Engineer: The target is the Syd protein from Paenibacillus. Its site spans helices, strands and loops, and a 65-residue helical minibinder lies across it.

The target sequence is: MIIRSMENYFDRYITTWKEFNGTLPQTSWLGEEGQRLYVGEKDKEGYISWLPTKKDDITSFHSIEQKFNIRFNESVEQYYNSYYFFQIAGWIKEYNINLNPVIPESEPETFLQRLSNYIEEHNGENNYIPMGIESNGLVVVLNNISGEVCLEDFEAGRFESLGLRLDELILNLSFGN

The starting binder is: MKEERRKRLWLILQRLLELKFQISELKYEVAFKGDDDEIYYILSKMEKKIQELIEFVAEEMEEES

Structure prediction before any mutation:
Amino acid sequence: MIIRSMENYFDRYITTWKEFNGTLPQTSWLGEEGQRLYVGEKDKEGYISWLPTKKDDITSFHSIEQKFNIRFNESVEQYYNSYYFFQIAGWIKEYNINLNPVIPESEPETFLQRLSNYIEEHNGENNYIPMGIESNGLVVVLNNISGEVCLEDFEAGRFESLGLRLDELILNLSFGN
Amino acid sequence: MKEERRKRLWLILQRLLELKFQISELKYEVAFKGDDDEIYYILSKMEKKIQELIEFVAEEMEEES
């Protein structure tokens, strides 16, 4: 289940930040929508501590499904309805990935924008759902049918499956420690 | 001393990764509008430079482990 994988990830993430920096996780993010996640005041360098927050409301994606004539894999709604957060990132195999944040007041509109742009760049194809980026320019996508996470090399037109569902990916991300 | 340096490198790495993500989001927005190739090119160069720093810091962390 994605919410349990996120809970595990955030526990490890917070522990690692405390171990390496002696603080809660920090961000330079200064958007007003993120105000609910910030903890304390920003420091002299412009960084502020933050914590993920369990989501207790439901964002519906049904109007977007109708717009594109698609039924999203169940992982999509689970992902966007588990926690609010600025970052889920880490290493899997040799890849460093950063999954799309879930910011209060920004969804499902931000998801719609990302999906619309992805579909347009893929000539209207909607078999994959963009979920993040990889540090060398690959796109992190979800195979909408299988629920497996893939890395897309857009210029080569190739997809590499990581052999993991989204919850398994989140559970297995490491922090380079 | 090795452990303290490793912790500093780890923090630098986190901040570089955050910065790269922010630049990638800006590139996405500029590319979608399609009306400013110069800004897109500058952002692409910045992204590449940040990636080089990420790789350098990651290598330094491995040596300190």
């Amino acid at each position: 289940m994605i919410i349990r994988s996120m809970e595990n990830y955030f526990d490890r993430y917070i522990t690692t930040w405390k171990e390496f920096n002696g603080t809660l996780p920090q961000t330079s993010w200064l958007g007003e929508e993120g105000q609910r996640l910030y903890v304390g005041e920003k420091d002299k360098e412009g960084y502020i501590s933050w914590l993920p927050t369990k989501k207790d409301d439901i964002t519906s994606f049904h109007s977007i499904e109708q717009k594109f004539n698609i039924r999203f894999n169940e992982s999509v709604e689970q992902y966007y309805n588990s926690y609010y957060f600025f970052q889920i990132a880490g290493w899997i195999k040799e890849y460093n990935i950063n999954l799309n944040p879930v910011i209060p007041e920004s969804e499902p509109e931000t998801f719609l924008q990302r999906l619309s742009n992805y579909i347009e760049e893929h000539n209207g194809e909607n078999n994959y759902i963009p979920m993040g980026i990889e540090s060398n320019g690959l796109v992190v996508v979800l195979n909408n049918i299988s629920g497996e996470v893939c890395l897309e090399d857009f210029e080569a037109g190739r997809f590499e499956s990581l052999g993991l569902r989204l919850d398994e990916l989140i559970l297995n991300l490491s922090f380079g420690n | 001393m090795k452990e303290e340096r490793r912790k500093r490198l780890w923090l630098i790495l986190q901040r570089l990764l955050e910065l790269k993500f922010q630049i990638s989001e800006l590139k996405y927005e500029v590319a979608f509008k399609g009306d400013d190739d110069e800004i897109y090119y500058i952002l692409s160069k910045m992204e590449k430079k940040i990636q080089e720093l990420i790789e350098f810091v990651a290598e330094e962390m491995e040596e300190e482990s």

Analyst: Nearly all the contacts come from the binder's first helix. Every structure here is computed, and every effect on binding is judged from a model's rating of the interface rather than measured.

Engineer: The first candidate carries R15I and S24T. Binder R15 forms a salt bridge with target E45, hydrogen-bonds to Q26 and rests on Y47, while binder S24 grazes target I133. What happens?

Analyst: Predicted affinity falls sharply, so the start remains the working design. No reliable pose emerges. Isoleucine cannot supply arginine's charge or hydrogen bonds, a plausible cause, though S24T may contribute.

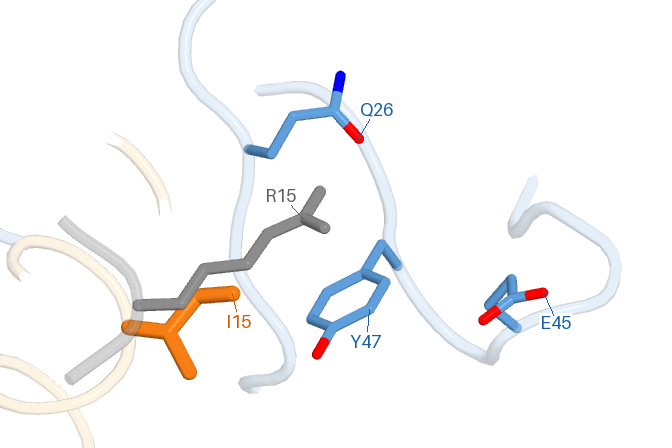
R15I beside target Q26, E45 and Y47, with the old side chain gray, the new one orange and target residues blue. Here and below, any dashes link polar atoms that lie close in one sampled model; the text counts only contacts that most of the models share.

Engineer: What about K20T with Q51L? Both old side chains lie against target S135; the lysine hydrogen-bonds to its backbone, and the glutamine, on the second helix, to target N136.

Analyst: The candidate scores about level with the working design and is not kept. The pose shifts, putting T20 on target I133 and L51 on S135. New contacts elsewhere may offset losses that include binder R15's salt bridge.

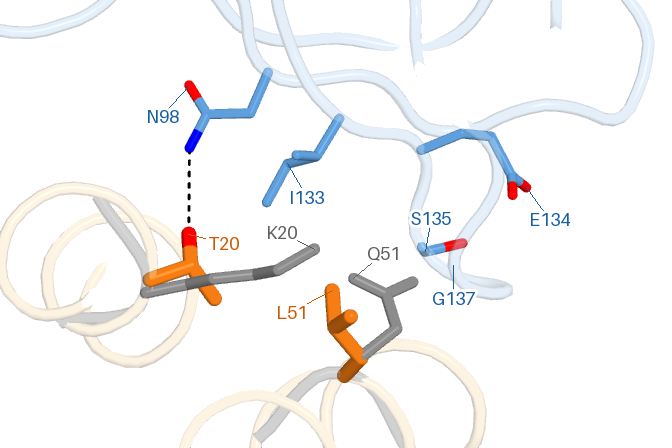
Q51L and K20T near target I133, E134 and S135, with the old binder laid onto the new pose.

Engineer: Binder L17 sits against target N96. How does L17F fare?

Analyst: Predicted affinity hardly moves, and leucine stays. The ring reaches target A89 and W91, and its backbone hydrogen-bonds to N98, while binder K20 loses its bond to target S135. Added contacts do not necessarily improve a design.

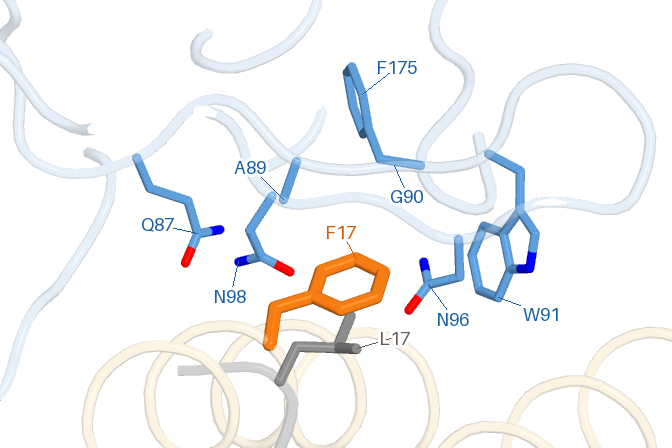
L17F among target A89, W91, N96 and N98.

Engineer: Take E18R with F32L. Binder E18 hydrogen-bonds to target T27 and S28, including the S28 backbone, and binder F32 leans on target N117.

Analyst: That pair comes out far behind in the prediction and is dropped. The binder cannot be placed with confidence. Arginine probably cannot replace glutamate as a hydrogen-bond acceptor, but its effect is not separated from that of F32L.

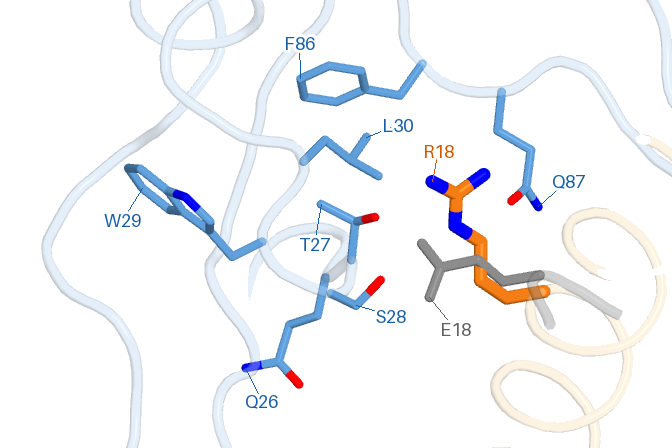
E18R beside target Q26, T27 and S28.

Engineer: And K7R with R15L? Binder K7 touches target F20 and hydrogen-bonds to the E19 backbone; R15 engages target Q26, E45 and Y47.

Analyst: It underperforms badly in silico, leaving the working design unchanged. There is no trustworthy pose. Since K7R preserves the charge, losing R15 again is the likelier cause.

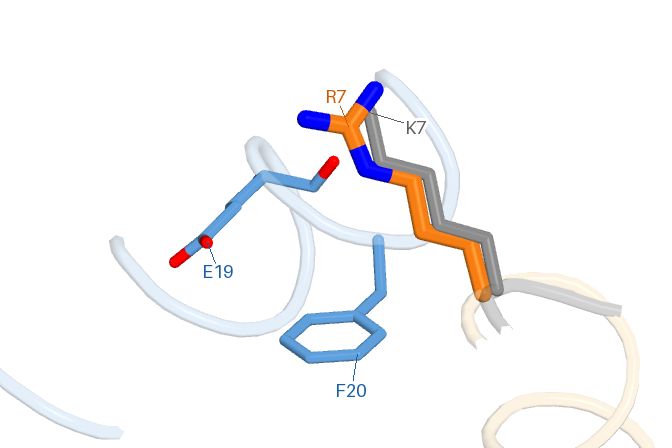
K7R near target E19 and F20, with the candidate laid onto the earlier pose.

Engineer: Next come W10V and L11H. Binder W10 covers target T16, W17 and F20 and hydrogen-bonds to the F175 backbone. Its neighbor L11 meets target W17 and N21.

Analyst: This scores far below the working design, and neither edit survives. The pose is too uncertain to read. Shrinking one hydrophobic side chain and making the other polar probably leaves the target's aromatic patch poorly covered.

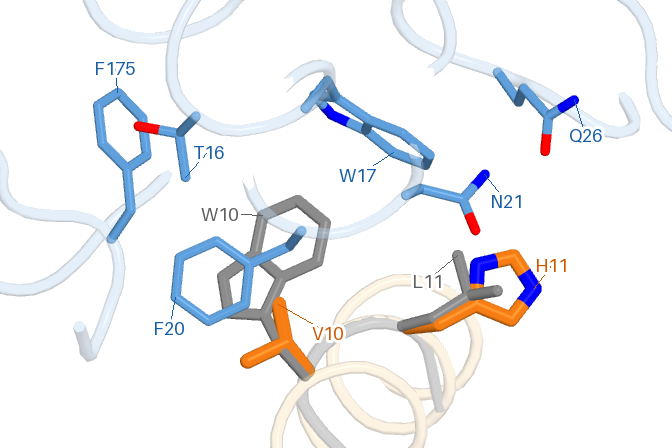
W10V and L11H near target T16, W17, F20 and N21, with the candidate laid onto the earlier pose.

Engineer: What does S24A do? That serine only brushes target I133.

Analyst: Predicted affinity rises, and this becomes the working design. A24 settles against target S135, binder F21 gains target N96 and I97, and binder K20 moves its hydrogen bond to target N136. Alanine favors helices and has no hydroxyl to bury, which may allow a closer fit.

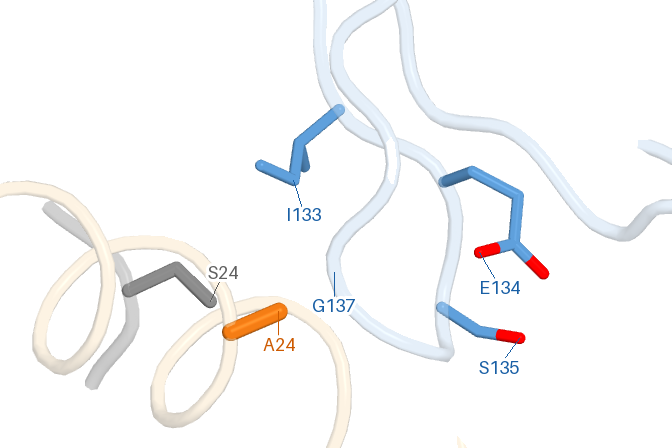
S24A beside target I133, E134, S135 and G137.

Engineer: Now K7Q with F32M. Binder K7 still contacts target E19 and F20, while F32 now rests on target E121.

Analyst: The pair comes out ahead in the prediction, and both edits carry forward. Q7 lies against target N21, and M32 spans target N117, E121 and F154. Flexible methionine may fit there better than a rigid ring, though this candidate alone cannot assign the credit.

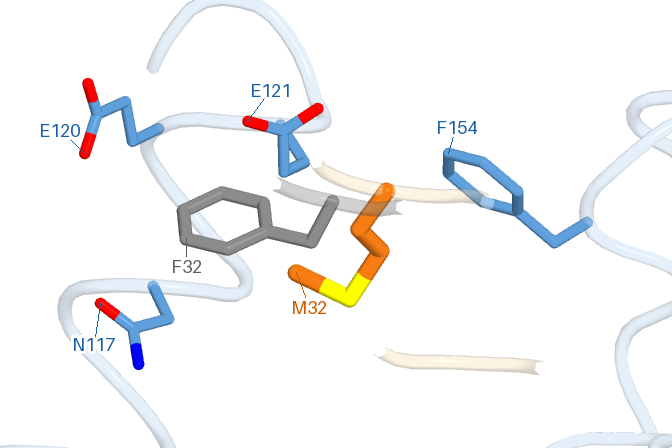
F32M among target N117, E120, E121 and F154.

Engineer: How about E18Y with M32E? Binder E18 hydrogen-bonds to target S28, and M32 has the contacts just described.

Analyst: Predicted affinity falls steeply, so both are discarded. No dependable pose is found. Tyrosine may be too bulky beside target S28, and glutamate may be repelled by target E121; either could be responsible.

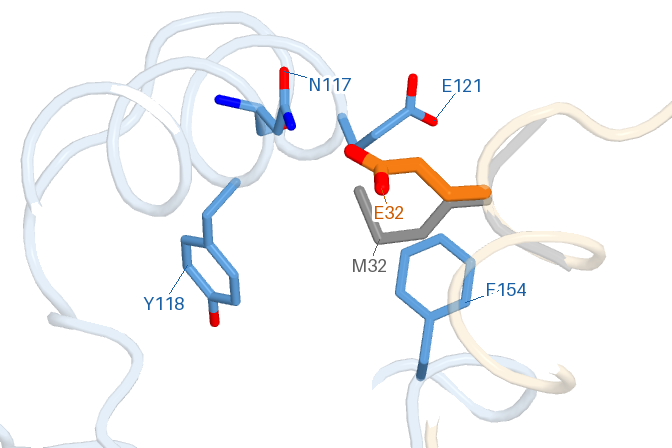
M32E near target N117, Y118, E121 and F154, with the candidate laid onto the earlier pose.

Engineer: Consider R15S alone. The arginine currently pairs with target E45 and lies on Y47.

Analyst: It scores below the working design, so arginine stays. Serine hydrogen-bonds to target Y47, but the salt bridge is gone. Together with the isoleucine and leucine candidates, this suggests the position needs a long, positively charged side chain.

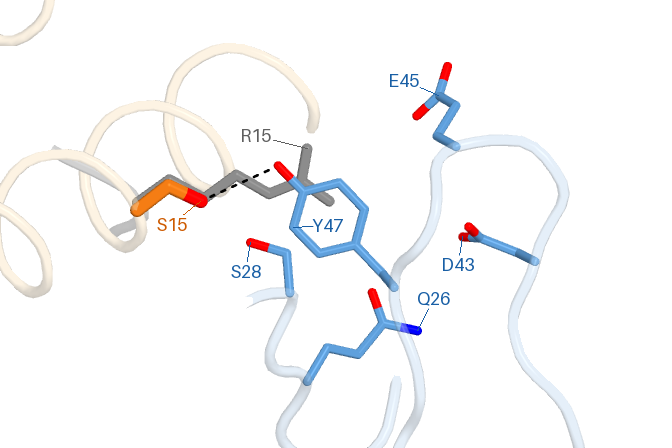
R15S near target Q26, E45 and Y47.

Engineer: What of L17H with E47S? Binder L17 now only skims target N96, and E47, on the second helix, makes glancing contact with target S135 and N136.

Analyst: This candidate outperforms the working design in silico and replaces it. H17 hydrogen-bonds to target N96, while S47 remains marginal. A polar partner may suit that asparagine better than leucine or phenylalanine does, but removing the glutamate's charge could also matter.

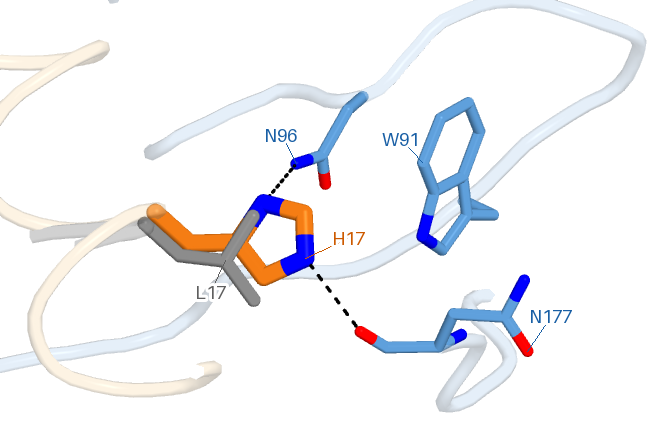
L17H beside target W91, N96 and N177.

Engineer: Binder I23 has no consistent contact with the target. What follows from I23V?

Analyst: The prediction is essentially unchanged, and isoleucine is retained. Valine makes no lasting contact either, so the trimmed carbon probably matters little to the interface.

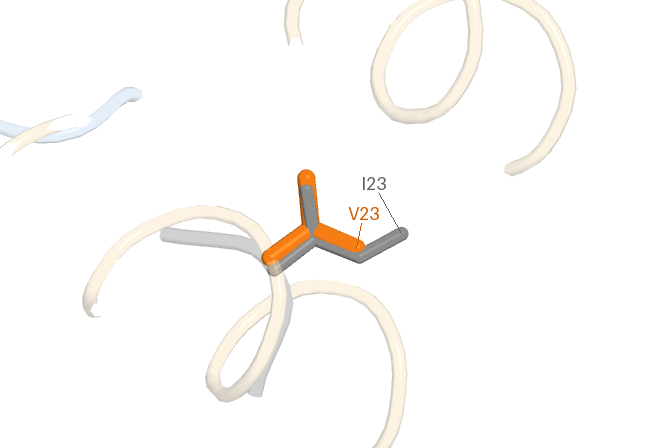
I23V, with no target residue close enough to be drawn.

Engineer: Q7K restores the starting lysine where glutamine touches target N21. How does it compare?

Analyst: The two score about alike, and Q7 stays. Lysine touches target N21 as well. That hints that F32M drove the earlier paired gain, although the binder has changed since.

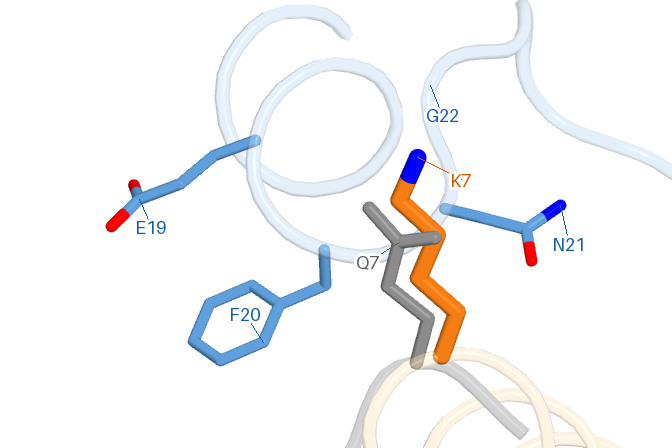
Q7K beside target E19, F20, N21 and G22.

Engineer: And W10K with A58S? Binder W10 now covers target W17, F20 and N21; A58, on the second helix, just reaches target N177.

Analyst: The candidate comes out far behind in the prediction and is set aside. K10 keeps only target F20, binder L11 loses target W17, and S58 has no regular partner. Losing the large ring is the likely cause, consistent with the valine candidate, though neither changes W10 alone.

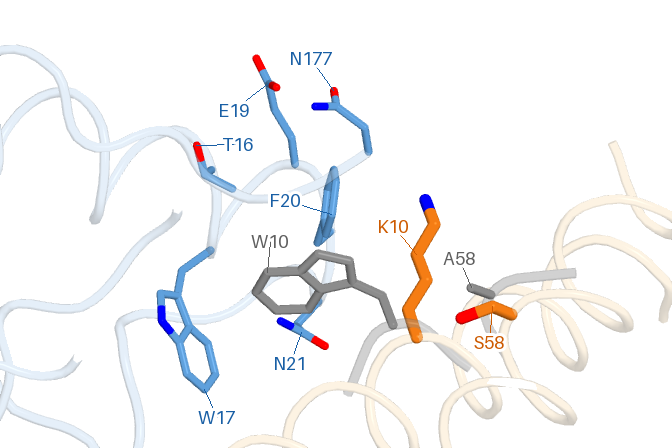
W10K and A58S with target W17, F20, N21 and N177.

Engineer: What about F21W with A58E? Binder F21 nestles among target A89, N96, I97, N98 and S135, and A58 grazes target N177.

Analyst: Predicted affinity holds about steady, and neither edit is adopted. W21 keeps the same neighbors and adds a hydrogen bond to the target's N96 backbone, while E58 makes no stable contact. The site seems to accept either ring; the contacts do not explain why the extra bond brings no gain.

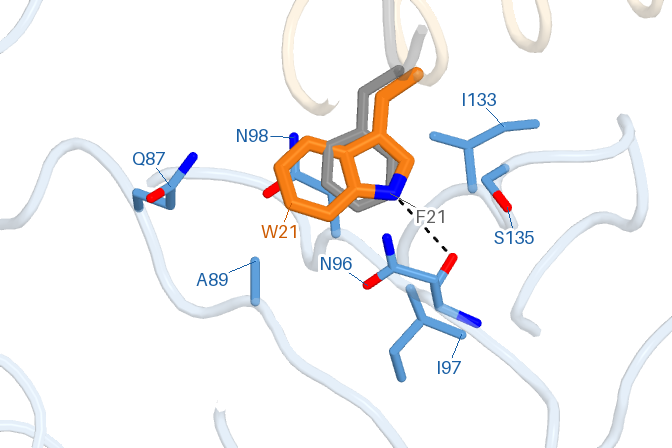
F21W among target A89, N96, I97, N98 and S135.

Engineer: Which design is best overall?

Analyst: The one carrying K7Q, L17H, S24A, F32M and E47S. It scores far above the start, with a confidently predicted interface.

Its sequence is: MKEERRQRLWLILQRLHELKFQIAELKYEVAMKGDDDEIYYILSKMSKKIQELIEFVAEEMEEES

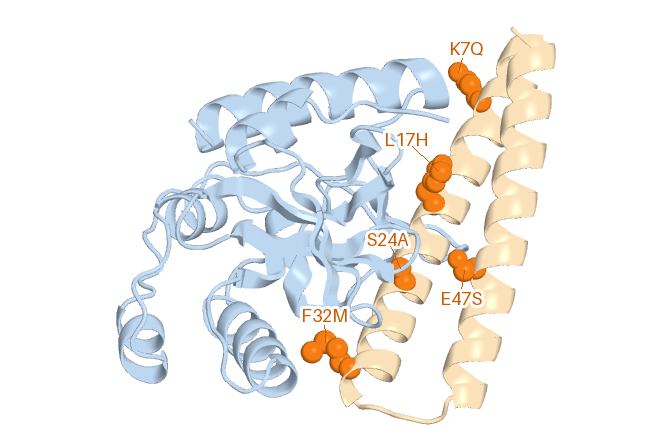
The whole final complex, with the target pale blue, the binder pale orange and side chains that differ from the start as orange spheres.

Engineer: So what does this target want from a binder?

Analyst: The predictions favor a long helix with hydrophobic anchors and well-placed polar groups. Binder W10 and L11 cover the target's aromatic patch at W17 and F20, and binder R15 brings charge and reach to target E45 and Y47. An aromatic ring at binder position 21 suits the target strand from N96 to N98, and a small alanine at 24 fits against target S135. Histidine at 17, bonding to target N96, and methionine at 32, reaching target F154, also look favorable, though each arrives with another edit. Binder positions 7 and 23 tolerate modest changes.

The predictions argue against replacing R15 with shorter, uncharged residues. On the weaker evidence of paired edits, they also discourage a small or charged residue at binder position 10, an acid at 32, and arginine or tyrosine at 18, even though E18 is not a steady contact in the final interface.